The binder covered a surface of the target, an EVE domain-containing protein, that was formed largely by loops, with contributions from neighboring strands and helices. Aromatic, proline and methionine side chains lay there among lysines and asparagines. The binder was a 69-residue minibinder. All structures and all shifts in binding described here came from computation, and none was checked experimentally.

Target sequence: MSHWLIPANTKFYDVFSAFKQDETYWPVNARISSGDIVYIYLAAPYKQVGFICNVLTTDYNMDEIIDSVLPFIKGEASKGGPSKPFMKLKTVQSIPINENSVLSPKNLKQNGLNGMLMGARKLENNPELLNYIEKNLS

Starting binder sequence: MLSVEEIAERDFETKEAAVDLYASQYSEHIRRLIEEVFEEVLREAPDAGVEEILSYLDRQSAFSFPVSN

Structure prediction before any mutation:
Amino acid sequence: MSHWLIPANTKFYDVFSAFKQDETYWPVNARISSGDIVYIYLAAPYKQVGFICNVLTTDYNMDEIIDSVLPFIKGEASKGGPSKPFMKLKTVQSIPINENSVLSPKNLKQNGLNGMLMGARKLENNPELLNYIEKNLS
Amino acid sequence: MLSVEEIAERDFETKEAAVDLYASQYSEHIRRLIEEVFEEVLREAPDAGVEEILSYLDRQSAFSFPVSN
């Protein structure tokens, strides 16, 4: 079981509505496996962890999931999009947007998040940050 | 459609040129959103390389599709 911090941008996708569902889909660009934990970091303007998810299953393509994700796409979409892998996530906790959140940008940066989060990061490689996140969610 | 890897293999004089090629594959609306995110990357991660930038943009736009030709 590994823990991942993954950026999500709300400009392209209705992340808030999608992750309020019991299960949703998200693209994969790391070696994420079923049973892993994913922390969804909302990119600017929010810049905080917004959702905690369990990885259920992986290796979906867009054609398999398009009907489930189409309502949340901001902009134009078509069936038969690029062959990119997706994973099914179960949301287990939603974190309200709050400038004073323990999971806010200020607090994450003070506890090991360096620079802009531009891709999936395995939190086992940043134990200070992983420990901070876990302590403040239990 | 050119992948992030295919674009990243090319010699570009600037990061802007690589991102412009990537963004040109999308509709005008999505292209503008990609450019907005790219400007944020230039401010917050000025040392990021082309492949890292394109990979980030590609994941942020993962549900948006290139314009069909």

Each variant was built on, and compared with, the working design, meaning the best binder up to that point. Replaced residues always belonged to the binder.

The first variant had threonine in place of Tyr56, which lay in helix 4 against the target's Pro7, Met116 and Met118. It was predicted to bind far worse and was dropped. No reliable complex emerged, plausibly because threonine was too short to span those residues.

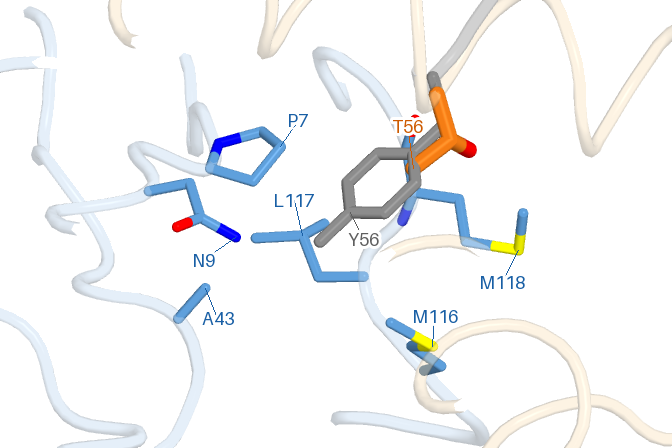
Threonine in place of Tyr56, overlaid on the earlier pose near Pro7, Met116 and Met118, with the old side chain gray, the new one orange and target residues blue. In every panel, a dashed line is a polar contact in that particular model; only those that persist from model to model count as bonds in the text.

Methionine was tried in place of Arg59, a helix 4 residue touching the target's Asn29. The replacement was expected to help and entered the working design. Methionine also reached the target's Pro27 and Val28, nonpolar neighbors that probably suited an uncharged side chain.

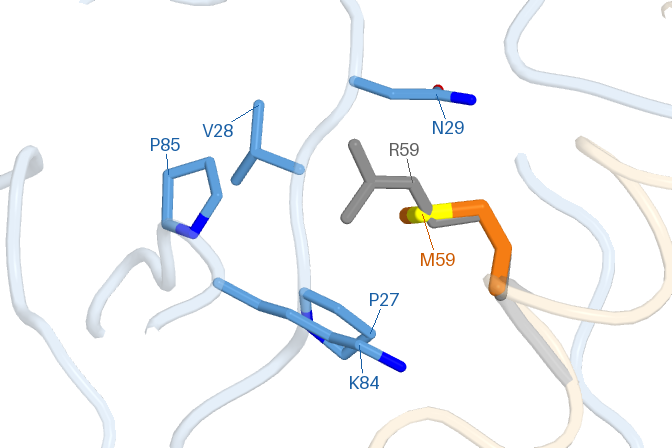
Methionine in place of Arg59, beside target Pro27, Val28 and Asn29.

One variant combined aspartate in place of Glu44 with tryptophan in place of Phe65. Glu44, in helix 3, formed a salt bridge with the target's Lys47 and touched Met116, while the loop residue Phe65 met target Met62, Ile66, Ile73, Ala77 and Ser78. Predicted binding was about the same, and neither was kept. Aspartate preserved the salt bridge, and tryptophan traded the three large nonpolar partners for target Gly81 and Pro82.

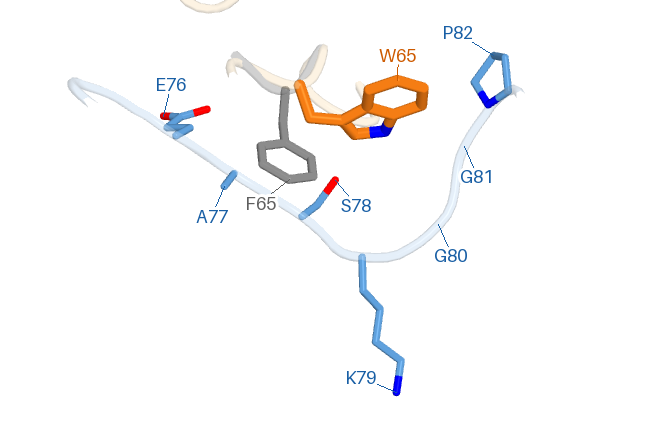
Tryptophan in place of Phe65, along the target loop from Glu76 to Pro82.

Glutamate in place of Asp47, a loop residue without a steady target partner, accompanied proline in place of Met59, which covered target Pro27 to Asn29. The pair was expected to hurt severely and was discarded. The binder could not be placed with confidence. Proline may have disrupted helix 4, since it lacks a backbone amide hydrogen, but it was not tested alone.

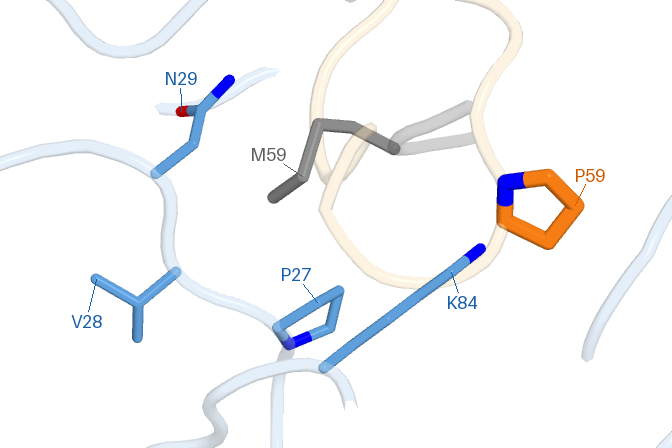
Proline in place of Met59, overlaid on the earlier pose near target Pro27 and Asn29.

Tryptophan in place of Tyr56 was paired with asparagine in place of Phe63. The tyrosine lay on target Pro7, Met116 and Met118, and the loop phenylalanine sat among target Tyr13, Trp26, Pro27, Val69, Ile73 and Phe86. This variant was predicted to bind much worse and was set aside. It gave no dependable pose. A small polar amide seemed ill suited to so hydrophobic a pocket, although either replacement could have been responsible.

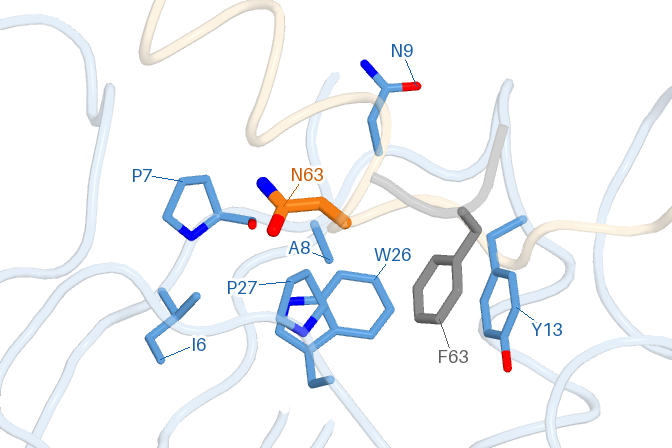
Asparagine in place of Phe63, overlaid on the earlier pose near target Tyr13, Trp26 and Pro27.

Valine went in place of Glu44, the partner of target Lys47 and Met116. It was expected to hurt, so glutamate stayed. Valine still touched Met116 but could not pair with Lys47, suggesting that the negative charge mattered.

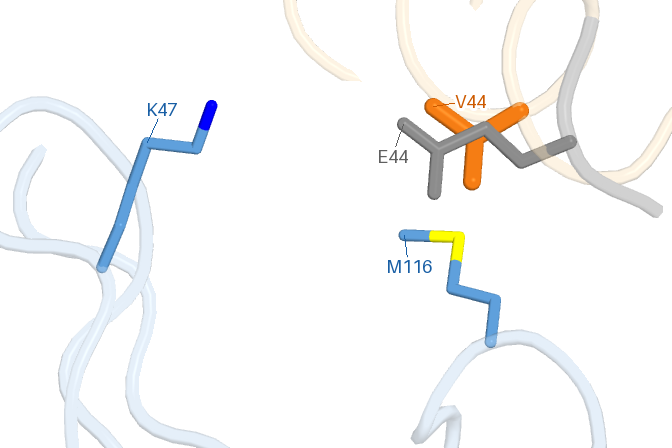
Valine in place of Glu44, with target Lys47 and Met116.

Isoleucine in place of Leu33, in helix 3, came with alanine in place of Ser61, in helix 4. Both original residues touched the target's Phe12, and Leu33 also met Lys11. The variant was predicted to bind better and became the working design, though both positions kept the same partners. Binder Gln60 gained a hydrogen bond to the backbone of target Pro7, but that bond had also appeared in variants that did not improve. The contacts left the gain unexplained.

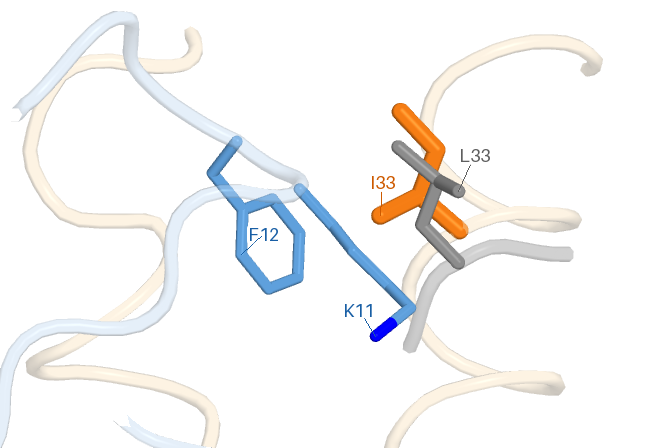
Isoleucine in place of Leu33, against target Lys11 and Phe12.

Histidine was introduced in place of Met59, which covered target Pro27 to Asn29, along with glutamine in place of Phe65, then touching target Met62, Ile66, Ala77, Lys79 and Gly80. Together they were expected to help, and both were carried forward. His59 hydrogen-bonded to the backbone of target Pro27, while binder Gln65 and Phe63 made backbone-to-backbone hydrogen bonds with target Glu76 and Ser78, respectively. These bonds may have outweighed the lost nonpolar packing, but neither replacement could be credited separately.

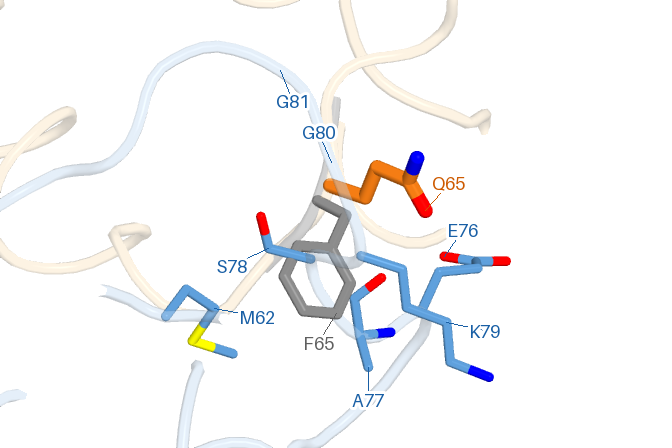
Glutamine in place of Phe65, near target Met62, Glu76 and Ser78.

Phenylalanine was tested in place of Ala62, a loop residue against the target's Pro27 and Phe86. The prediction was for worse binding, and alanine was retained. The ring found no additional partners and may have crowded a site that a methyl group already filled.

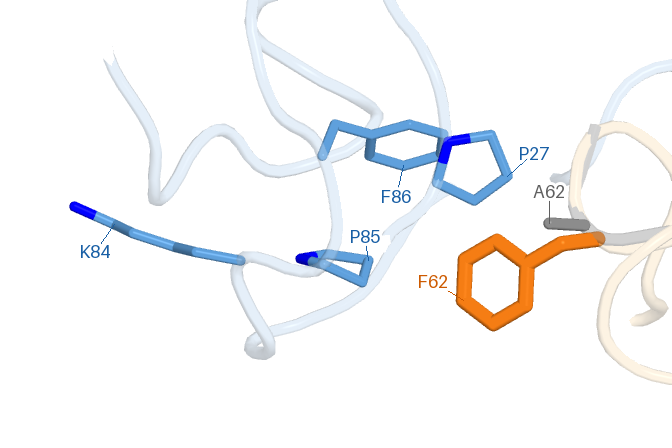
Phenylalanine in place of Ala62, beside target Pro27 and Phe86.

Serine in place of Glu40, which salt-bridged target Lys11 from helix 3, was combined with tryptophan in place of Tyr56. By then the tyrosine hydrogen-bonded to target Asn9 besides touching Pro7, Met116 and Met118. The combination was expected to hurt greatly and was not adopted. Serine only grazed target Met116, and binder Glu36 took over the salt bridge. Tryptophan bonded to the backbone of target Met118 but lost Pro7 and Asn9, so either position could have contributed.

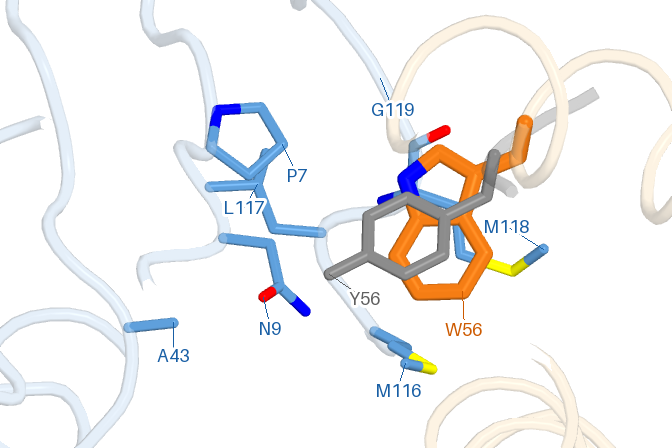
Tryptophan in place of Tyr56, among target Pro7, Asn9, Met116 and Met118.

Lysine was put in place of His29, a helix 3 residue that just brushed the target's Gly75. Predicted binding was essentially unchanged, and histidine remained. Lysine rested on Gly75, while the backbone bond between binder Phe63 and target Ser78 disappeared, perhaps offsetting any benefit.

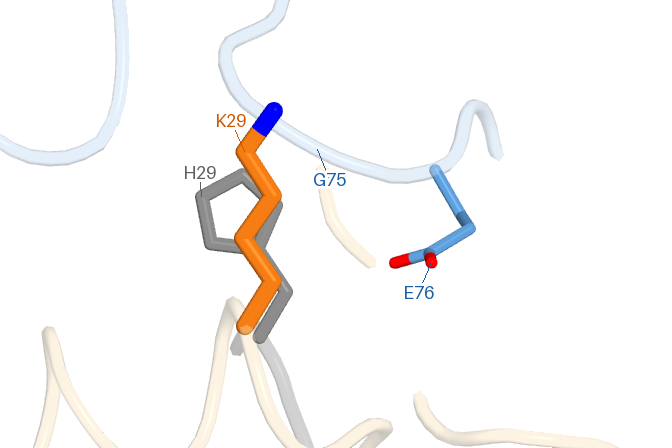
Lysine in place of His29, near target Gly75 and Glu76.

Threonine was tried in place of Ile30, which made only glancing contact from helix 3 with target Phe12 and Lys74 to Glu76. This variant was predicted to bind better and became the working design. Thr30 hydrogen-bonded to the backbone of target Glu76, and binder Ser27 and Ile33 gained contact with target Glu76 and Lys74, respectively. Its hydroxyl probably secured a loop that isoleucine could not bond to.

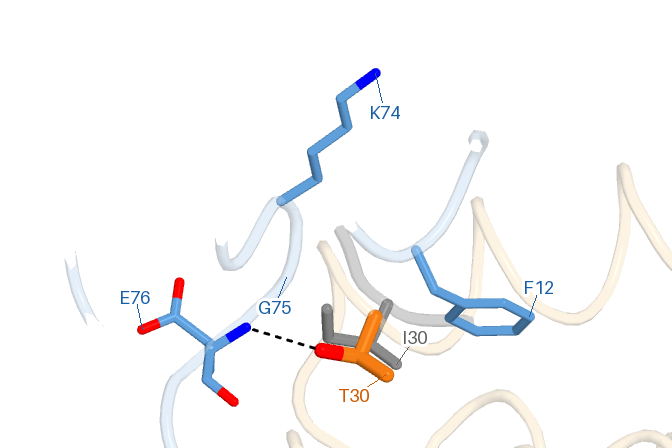
Threonine in place of Ile30, with target Phe12 and Lys74 to Glu76.

Phenylalanine in place of Tyr56 removed only the hydroxyl from the residue that bonded to target Asn9 and lay on Pro7, Met116 and Met118. It was expected to hurt badly, and tyrosine was kept. The ring held its nonpolar partners, but the Asn9 bond vanished, as did that between binder Thr30 and target Glu76. The hydroxyl therefore seemed to help position the binder.

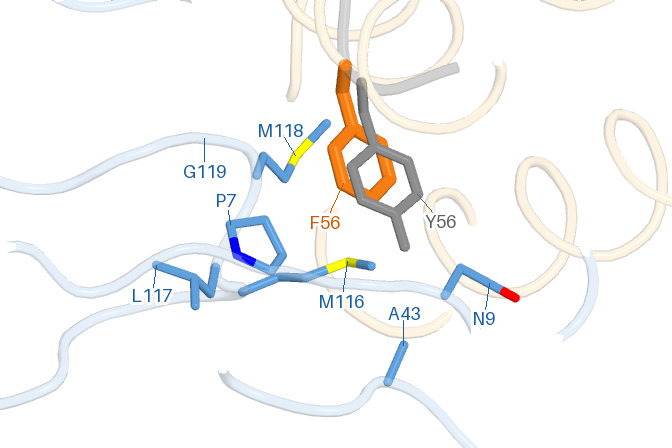
Phenylalanine in place of Tyr56, among target Pro7, Asn9, Met116 and Met118.

The same replacement of Tyr56 was joined by tyrosine in place of His59, which touched target Asn29 and bonded to the backbone of Pro27. This pair was predicted to bind far worse than the working design and was dropped. Tyr59 kept that bond, added one to target Trp26 and reached Ile6, Pro7 and Val28. These gains apparently could not make up for the missing hydroxyl at position 56.

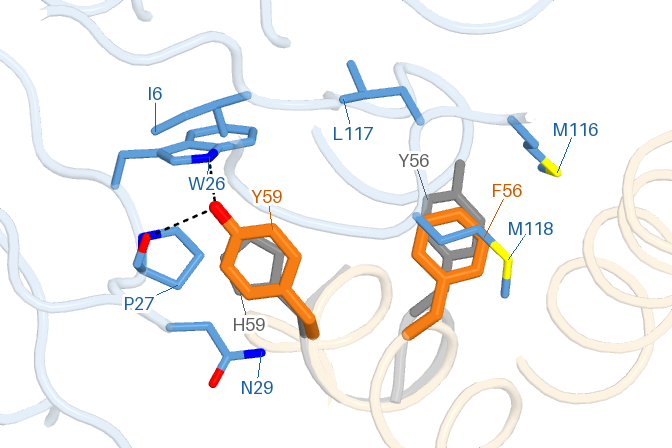
Tyrosine in place of His59 and phenylalanine in place of Tyr56, near target Trp26, Pro27 and Met118.

Phenylalanine in place of His59, the partner of target Pro27 and Asn29, came with leucine in place of Phe63, the occupant of the hydrophobic pocket. Much worse binding was predicted, and neither was retained. Phe59 lacked the hydrogen bond to Pro27, while Leu63 lost target Trp26, Pro27 and the backbone bond to Ser78. Both losses plausibly mattered, but their shares were unresolved.

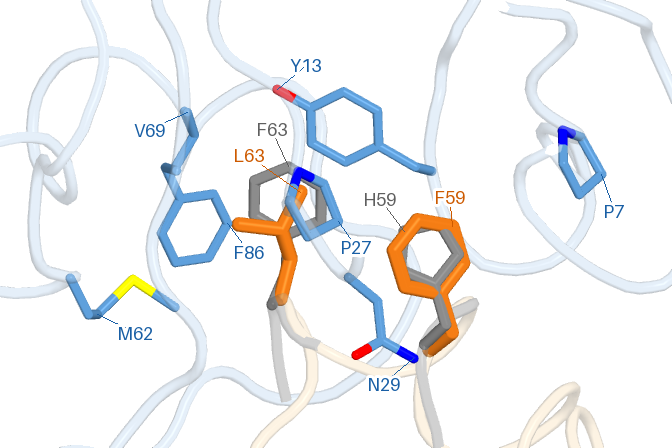
Leucine in place of Phe63 and phenylalanine in place of His59, near target Tyr13, Pro27 and Phe86.

Glycine was put in place of Thr30, which bonded to the backbone of target Glu76. The replacement was expected to hurt and was not kept. Glycine made no lasting target contact, consistent with a useful role for the threonine hydroxyl.

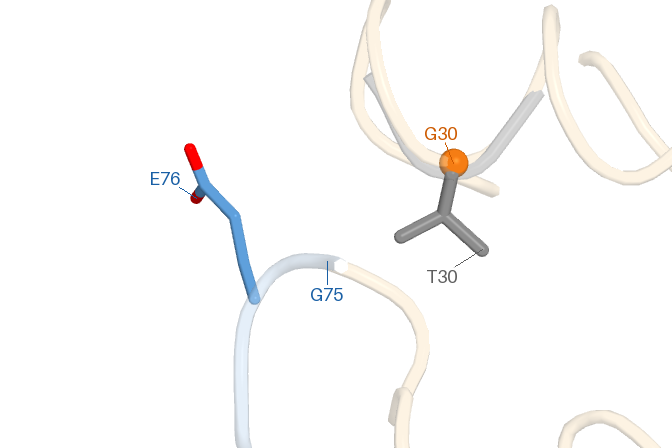
Glycine in place of Thr30, near target Gly75 and Glu76.

Glycine in place of Ser27, a loop residue touching target Glu76, accompanied phenylalanine in place of Glu44, the partner of target Lys47 and Met116. The variant was predicted to bind far worse and was abandoned. No trustworthy complex was obtained. Like valine, phenylalanine could not form the salt bridge, although glycine may also have loosened the binder's loop.

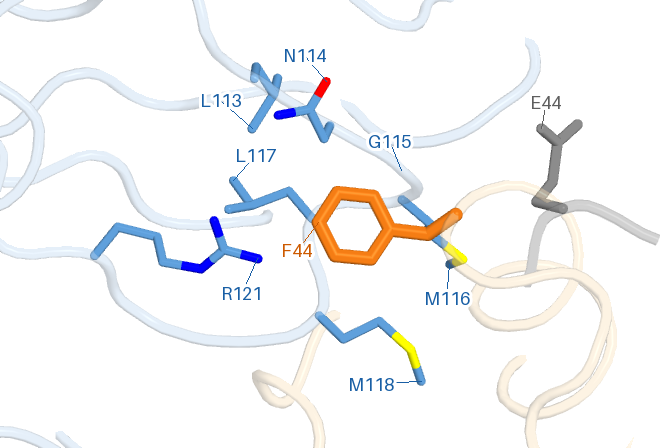
Phenylalanine in place of Glu44, overlaid on the earlier pose near target Gly115 and Met116.

Phenylalanine was tested in place of Ile34, which rested on the target's Phe12 from helix 3. It was expected to hurt substantially, so isoleucine stayed. The ring still met Phe12, but binder Ser27, Thr30 and Ile33 lost their contacts with target Glu76 and Lys74, suggesting that its bulk shifted the helix.

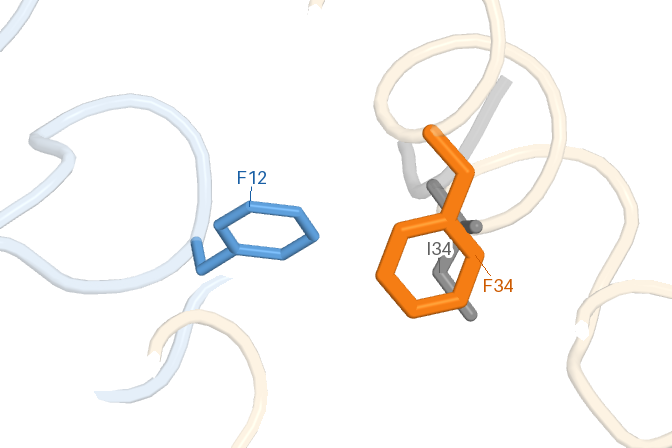
Phenylalanine in place of Ile34, against target Phe12.

The best design overall was the variant that introduced Thr30, which also carried Ile33, His59, Ala61 and Gln65. It had a confidently modelled interface and was predicted to bind far better than the starting binder.

Final binder sequence: MLSVEEIAERDFETKEAAVDLYASQYSEHTRRIIEEVFEEVLREAPDAGVEEILSYLDHQAAFSQPVSN

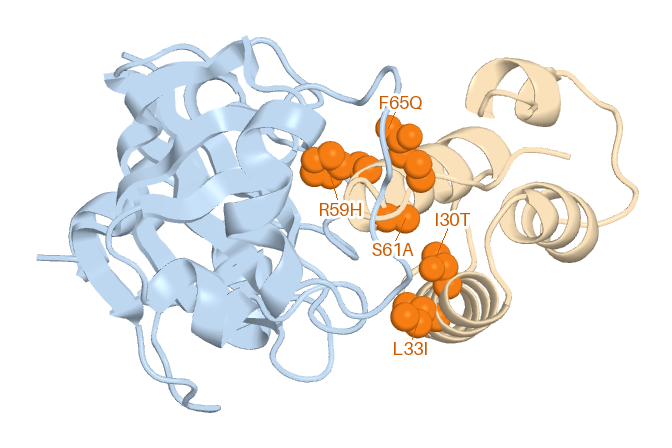
The final complex, with the target pale blue, the binder pale orange and side chains differing from the start as orange spheres.

The predictions favored a binder that combined closely fitted nonpolar side chains with hydrogen bonds to the target's backbone. Position 56 called for tyrosine, with its ring on target Pro7, Met116 and Met118 and its hydroxyl at Asn9. Phenylalanine at 63 filled the pocket around target Tyr13, Trp26 and Phe86, although it was never replaced alone. Aliphatic residues at 33, 34, 37 and 61 surrounded target Phe12, and alanine suited 62. Threonine at 30 and, in combination, histidine at 59 and glutamine at 65 bonded to the backbone of target Glu76 or Pro27, while position 44 favored an acid facing target Lys47. The predictions argued against threonine, phenylalanine and probably tryptophan at 56, aromatic bulk at 34 or 62, glycine at 30, an uncharged residue at 44 and, less certainly, proline at 59 or a smaller side chain at 63.